Designing a minibinder for a GNAT family N-acetyltransferase

How can a small helical protein grip a surface where hydrophobic side chains lie right beside charged ones? This site on a GNAT family N-acetyltransferase from Eubacteriales mixes isoleucines and alanines with an arginine and several acids. A binder has to cover the nonpolar parts while leaving the charges with partners or access to water. Every structure and outcome here is a computed prediction, with nothing measured.

Target sequence: MIIRIMTIDDYDQVWHLWSEIKGFGIRTLDDSREGVEKFLKRNPSTSVVAEEDGMVIGAILCGHDGRRGCMYHVCVAEKYRKHGIGHQMALAAMEALKAEGINKVSLIAFKSNTIGNKFWRKVGWTFREDLNYYDFTLNEENITRFIE

Starting binder, 72 residues: SVLTFAEQARQDLEEYDRRIRRARRRIREAGGASPADARLLRSLVRTFRDLREAYATVPEGRRGVEAFLAAQ

Here is the predicted structure of the unmutated complex.
Amino acid sequence: MIIRIMTIDDYDQVWHLWSEIKGFGIRTLDDSREGVEKFLKRNPSTSVVAEEDGMVIGAILCGHDGRRGCMYHVCVAEKYRKHGIGHQMALAAMEALKAEGINKVSLIAFKSNTIGNKFWRKVGWTFREDLNYYDFTLNEENITRFIE
Amino acid sequence: SVLTFAEQARQDLEEYDRRIRRARRRIREAGGASPADARLLRSLVRTFRDLREAYATVPEGRRGVEAFLAAQ
């Protein structure tokens, strides 16, 4: 098992990984091949995959705007969970951000994602209940679909 | 333990270099490349190149790439 930078050639395997996670939110434009390729071109060194025998078994989209980092779509294939792979991937993405001089990284998780929220607390991330989060849809064609 | 970004760059390039050598050896032993073998080799070479380029966009990553090349 190795953890490495994600490239666009990983897209199909990463898509399949996302598609197997019940309740995972996928946005039709952002998470298209073209949307991910655009993201990876802007952030060529900070997204990661975990692979075992040439198969992608985990992924993190990670980027920054020159000031702060952010992670999206943190996932590990079900049969490979509870082996520390998620933590190893997060640390690798954080090392990539640190190498670019980024001093803080964040993510947003649904409150209902009990397993994910417990994981982040366990690995030492700070829960921020002192902030409001606001978003605004810029393109209504970017529809969120949840895996059943 | 956590690898530094430079150590990660070196390790990834070493791994893909090893896979490329294995794939080329398999083709030689078979007396030619099947379509599947040729696709695999192209994918490995493309990934190796893309990893090298991605790591090189960051100074610490470039140091890892240079360490790999120096050990060849």

Each mutant carries one substitution in the binder, made in the best design so far and compared with it.

With Phe5→Tyr, the predicted hold on the target is far looser. Phe5, in the binder's first helix, nestles among the target's Ile5, Ser45, Ala96 and Ala99, whereas the mutant cannot be placed reliably. The added hydroxyl may lack room or a partner in this largely nonpolar patch.

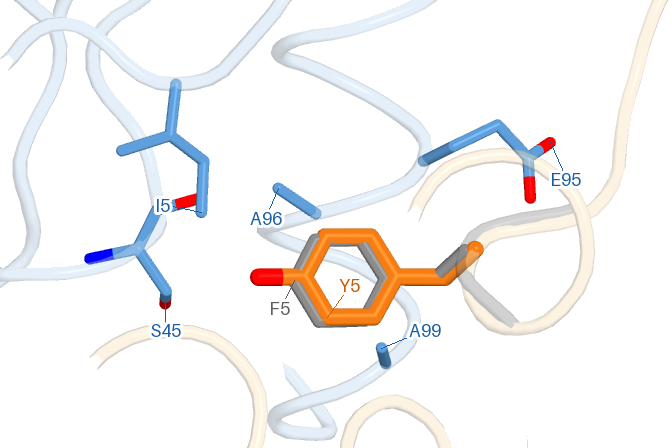
Phe5→Tyr overlaid on the earlier pose near target Ile5, Ser45, Glu95, Ala96 and Ala99, with the old side chain gray, the new one orange and the target blue. Only one of the repeated predictions is pictured each time, with dashes for its possible hydrogen bonds; the text counts only contacts that most of the models share.

Put simply, Phe5→Ile is predicted to make the binder stick much less tightly. No dependable binding mode emerges. Isoleucine is hydrophobic too, but it is shorter and branched, and probably cannot span the patch as the flat ring does.

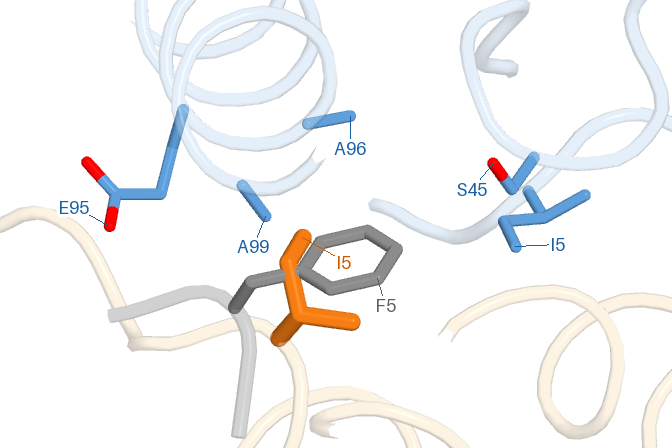
Phe5→Ile beside target Ile5, Ser45, Glu95, Ala96 and Ala99.

Ala54→Leu sharply reduces predicted binding. Ala54, in the binder's second helix, rests its methyl group on the target's Ile5. With leucine the complex becomes uncertain, suggesting that the surfaces meet too closely for a larger side chain.

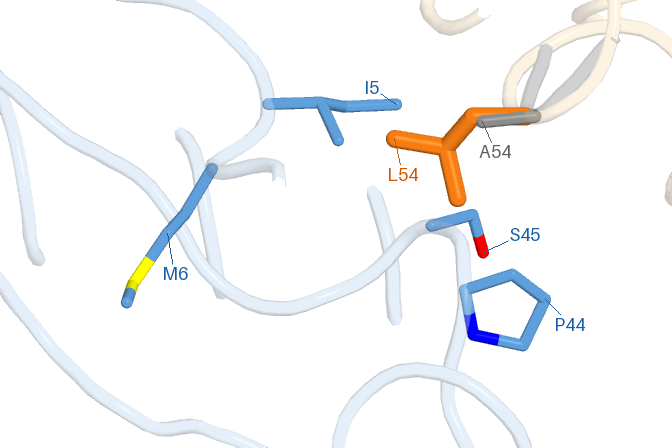
Ala54→Leu overlaid on the earlier pose near target Ile5, Met6, Pro44 and Ser45.

Thr57→Leu is a large predicted setback. Thr57, at the end of the second helix, leans against Pro44 in a target loop, and the mutant finds no convincing position. Leucine could suit proline chemically, so its bulk or the missing hydroxyl may be the trouble.

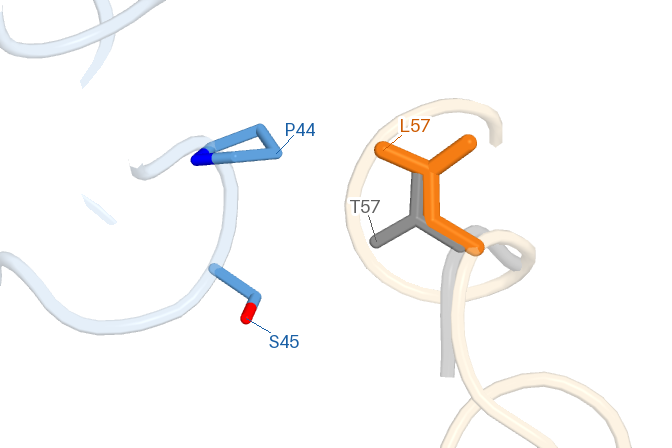
Thr57→Leu overlaid on the earlier pose near target Pro44 and Ser45.

The Arg46→Ile mutant's modelled grip is far weaker. Arg46 reaches from the binder's second helix to form a salt bridge with the target's Asp9. Isoleucine has neither the charge nor the length for this, which plausibly explains why no reliable complex is found.

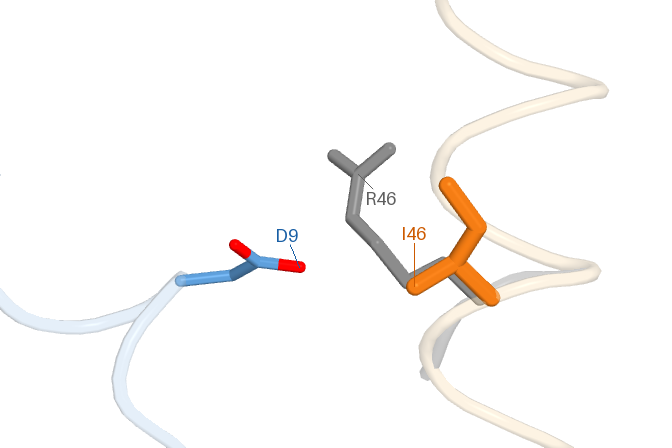
Arg46→Ile overlaid on the earlier pose near target Asp9.

Leu3→Met is expected to make the binder stick much less tightly. Leu3, in the binder's opening loop, only grazes the target's Glu95, yet the mutant has no trustworthy placement. The contacts do not explain so large an effect.

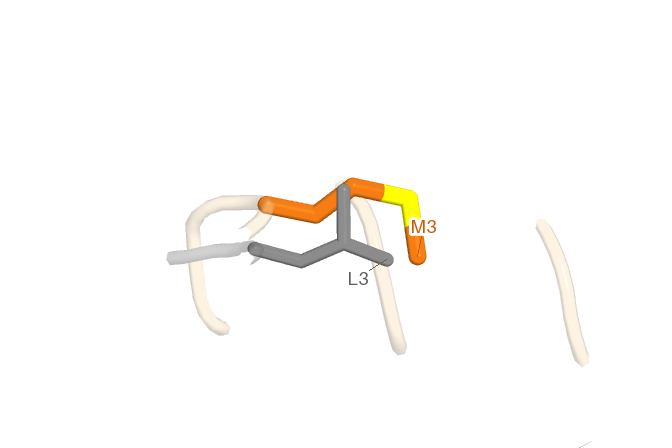
Leu3→Met, with no target residue near enough to draw.

What Phe5→Thr does to predicted binding is reduce it greatly. Small, polar threonine offers little to cover the target's Ile5 and alanines, and the binding mode is again unresolved. Together, the substitutions here suggest that the patch needs phenylalanine's shape as well as its nonpolar character.

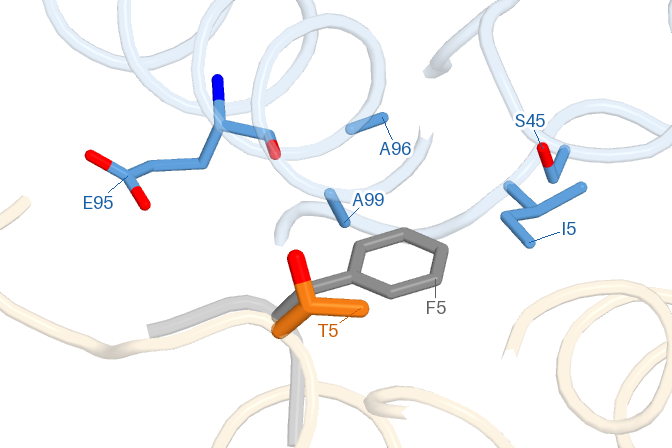
Phe5→Thr overlaid on the earlier pose near target Ile5, Ser45, Glu95, Ala96 and Ala99.

Glu60→Asp amounts to a major setback in the prediction. Glu60, in the binder's third helix, lies against the target's Ala99, while the mutant cannot be positioned with confidence. Aspartate keeps the charge but is one methylene shorter, so reach may matter, though this modest contact is a thin explanation.

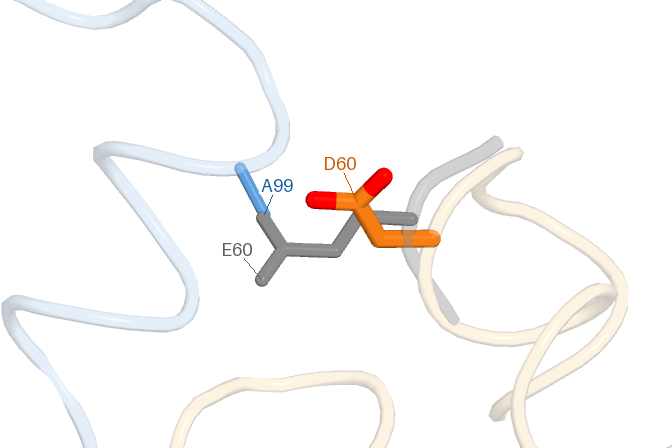
Glu60→Asp beside target Ala99.

With Ala54→Ile, the computed hold is far looser. The snug contact between the binder's alanine and the target's Ile5 gives way to an uncertain complex. As with leucine, crowding is the likely cause: extra hydrophobic surface helps only where it fits.

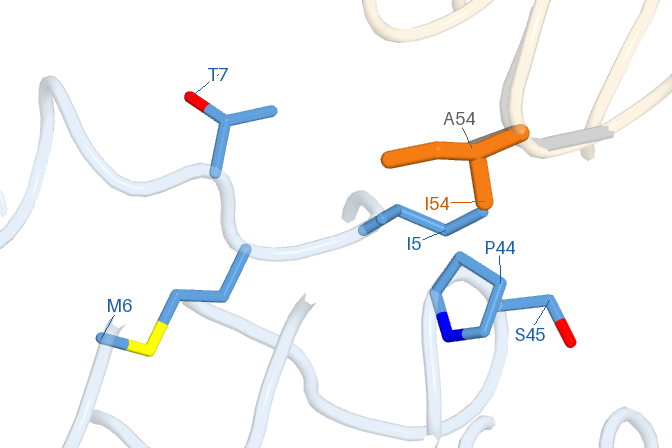
Ala54→Ile overlaid on the earlier pose near target Ile5, Met6, Thr7, Pro44 and Ser45.

Leu51→Lys is predicted to make the binder stick far less tightly. Leu51, in the second helix, lies against the target's Arg4 and Ile5. Lysine touches Ile5 and Thr7 and hydrogen-bonds to the Ile5 backbone, but brings a positive charge close to Arg4.

Elsewhere, the binder's Gln8 and Gln11 gain contacts with target Ala92 and Ile2. However, its Arg19 also ends up near Arg4, its Tyr16 loses hydrogen bonds to Arg4 and Glu51, and its Arg46 fits less closely against Asp9. Repulsion and the disrupted polar network probably outweigh the gains. None of the substitutions up to this point is kept.

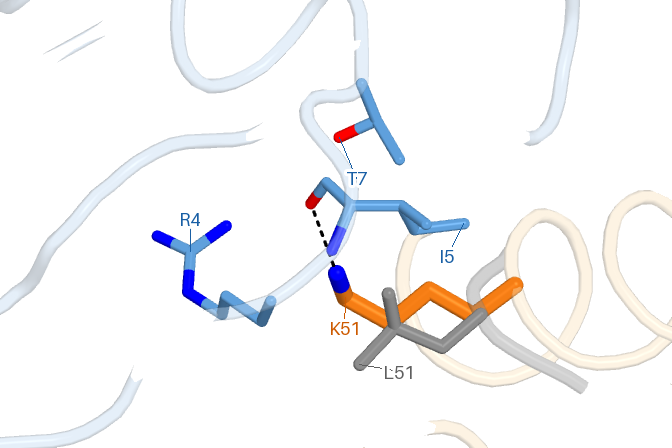
Leu51→Lys beside target Arg4, Ile5 and Thr7.

Asp50→His improves predicted binding. Asp50, in the binder's second helix, touches the target's Thr7 but sits close to Asp9, acid beside acid. Histidine keeps the Thr7 contact, settles against Asp9 and hydrogen-bonds to it. Exchanging repulsion for attraction likely accounts for the gain, and this mutant becomes the best design so far.

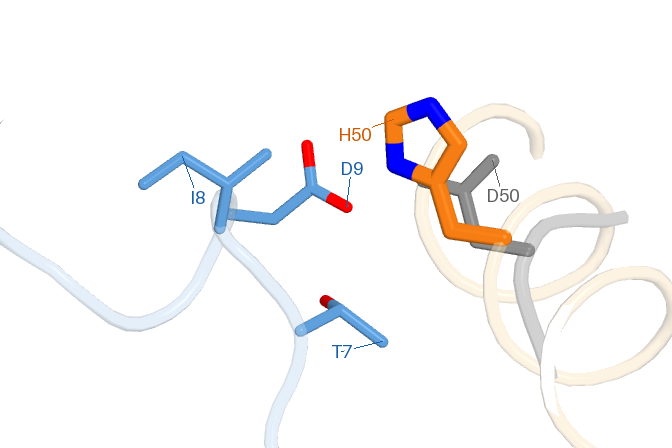
Asp50→His beside target Thr7, Ile8 and Asp9.

Leu51→Phe, made with His50 in place, is a predicted setback and is dropped. In this design Leu51 touches the target's Arg4, Ile5 and Thr7, and phenylalanine gives up Thr7. The binder's Ala54 picks up target Pro44, but Phe5 loses Ile5, and His50 loses its contact and hydrogen bond with Asp9. The larger ring seems to shift the binder at its neighbors' expense.

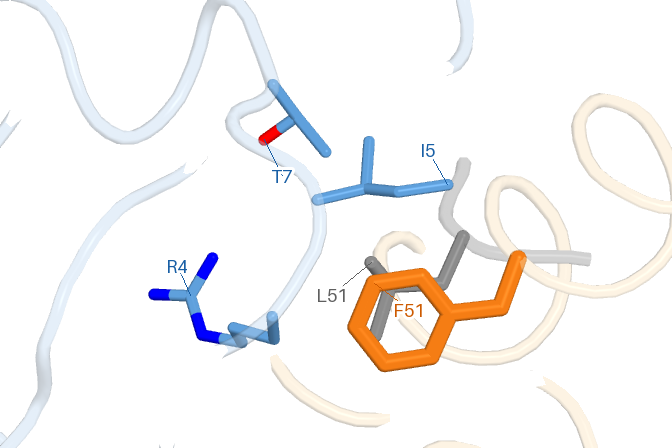
Leu51→Phe beside target Arg4, Ile5 and Thr7.

The Thr57→Ser mutant's predicted hold is neither firmer nor looser, so threonine stays. Where threonine rests on the target's Pro44, serine just brushes Pro44 and Ser45. That contact seems to contribute little, and the earlier leucine result may reflect a preference for something small or polar.

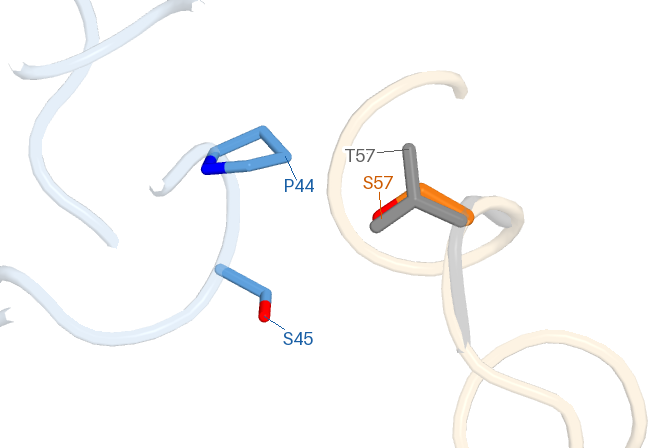
Thr57→Ser beside target Pro44 and Ser45.

Asp17→Gly is expected to leave the binder sticking about as before. Neither residue at this first-helix position makes a lasting contact with the target. Glycine tends to destabilize helices, but no cost is apparent here, and Asp17 is retained.

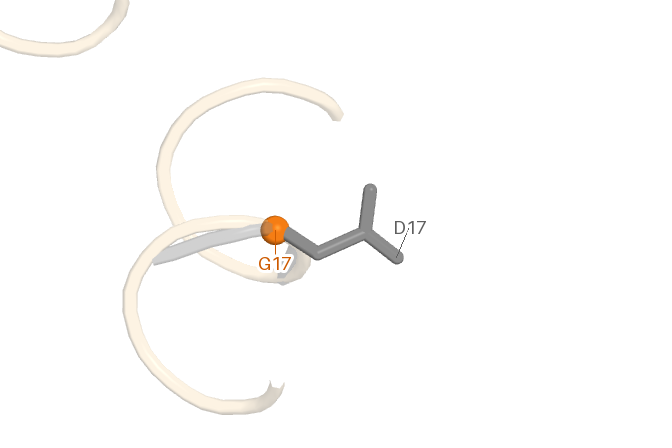
Asp17→Gly, with no target residue near enough to draw.

Leu3→His does essentially nothing to modelled binding and is not adopted. Like leucine, histidine only skims the target's Glu95. This fits a peripheral position and leaves the methionine result unexplained, although that mutant lacked His50 and may have been easier to unsettle.

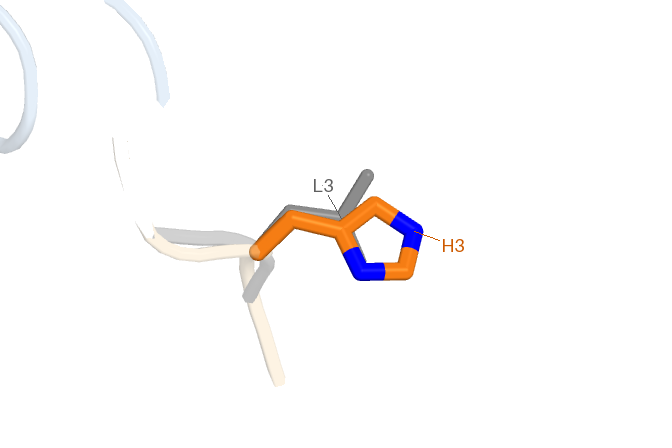
Leu3→His, with no target residue near enough to draw.

Tyr55→Glu is a severe predicted setback and is discarded. Tyr55, in the binder's second helix, covers the target's Ile5, and without it no credible arrangement emerges. Glutamate removes the ring and introduces a charge, probably a poor trade beside a hydrophobic side chain.

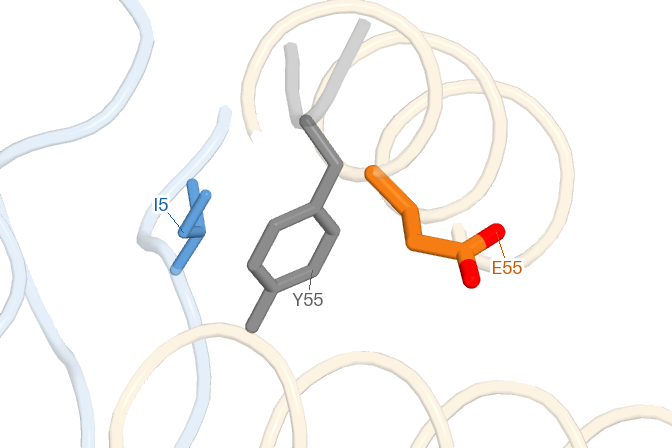
Tyr55→Glu overlaid on the earlier pose near target Ile5.

With Asp12→Ala, the predicted hold is firmer. Asp12, in the binder's first helix, presses against the target's Arg4 without forming a salt bridge, while alanine hardly reaches it. The binder's Gln11 and Glu15 now contact target Ile2, and Tyr55 hydrogen-bonds to the backbone of target Ile5. The smaller, helix-favoring residue may let its neighbors settle closer. This mutant, carrying His50 and Ala12, becomes the best design so far.

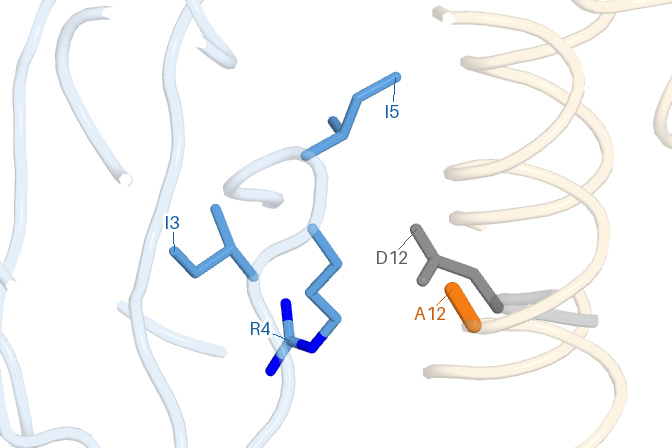
Asp12→Ala beside target Ile3, Arg4 and Ile5.

Leu3→Arg is predicted to leave the binder sticking much as before, and is not kept. Despite its opposite charge, arginine makes only leucine's glancing contact with the target's Glu95, and the binder's Gln11 loses target Ile2. A nearby acid does not guarantee a salt bridge.

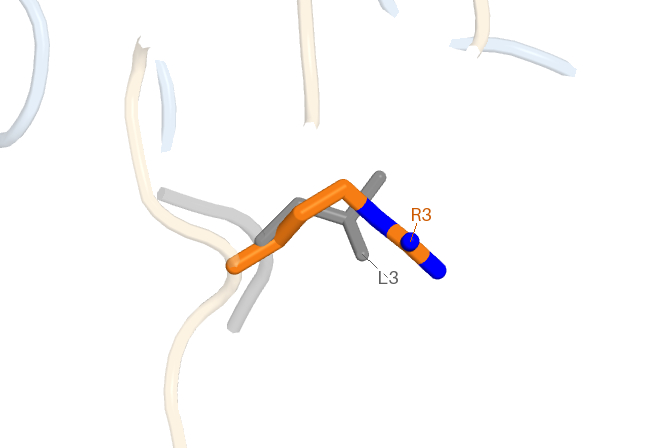
Leu3→Arg, with no target residue near enough to draw.

The best design overall combines Asp50→His and Asp12→Ala. It is predicted to bind far better than the starting design, with a confidently modelled interface.

Final binder: SVLTFAEQARQALEEYDRRIRRARRRIREAGGASPADARLLRSLVRTFRHLREAYATVPEGRRGVEAFLAAQ

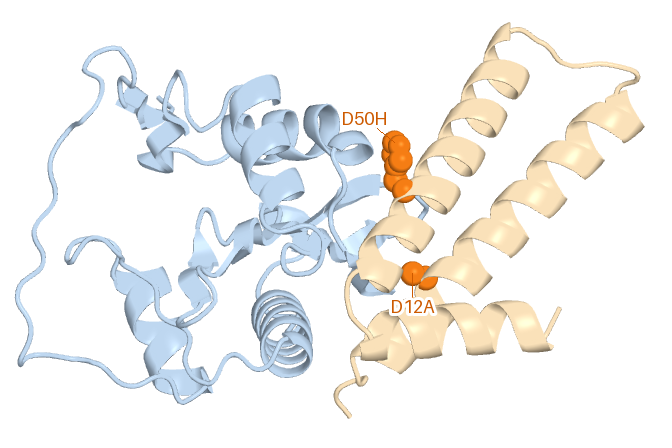
The final complex, with the target pale blue, the binder pale orange and the changed side chains, Ala12 and His50, as orange spheres.

For this target, the predictions favor a closely fitted nonpolar center around its Ile5. In the binder, that means phenylalanine at position 5, also covering target Ala96 and Ala99, leucine at 51, a small alanine at 54, and tyrosine at 55, which adds a hydrogen bond to the target backbone.

Around that center, they favor arginine at 46 and a hydrogen-bonding histidine at 50 facing target Asp9, alanine over aspartate at 12, a small polar residue at 57 and glutamate over aspartate at 60. The binder's Tyr16 and Arg19 supply polar partners in the region of target Arg4 and Glu51, though neither was varied. Positions 3 and 17 offer no predicted gain.

The predictions argue against placing like charges near the target's Asp9 or Arg4, adding bulk at binder positions 51, 54 or 57, and replacing the binder's aromatic residues at 5 and 55.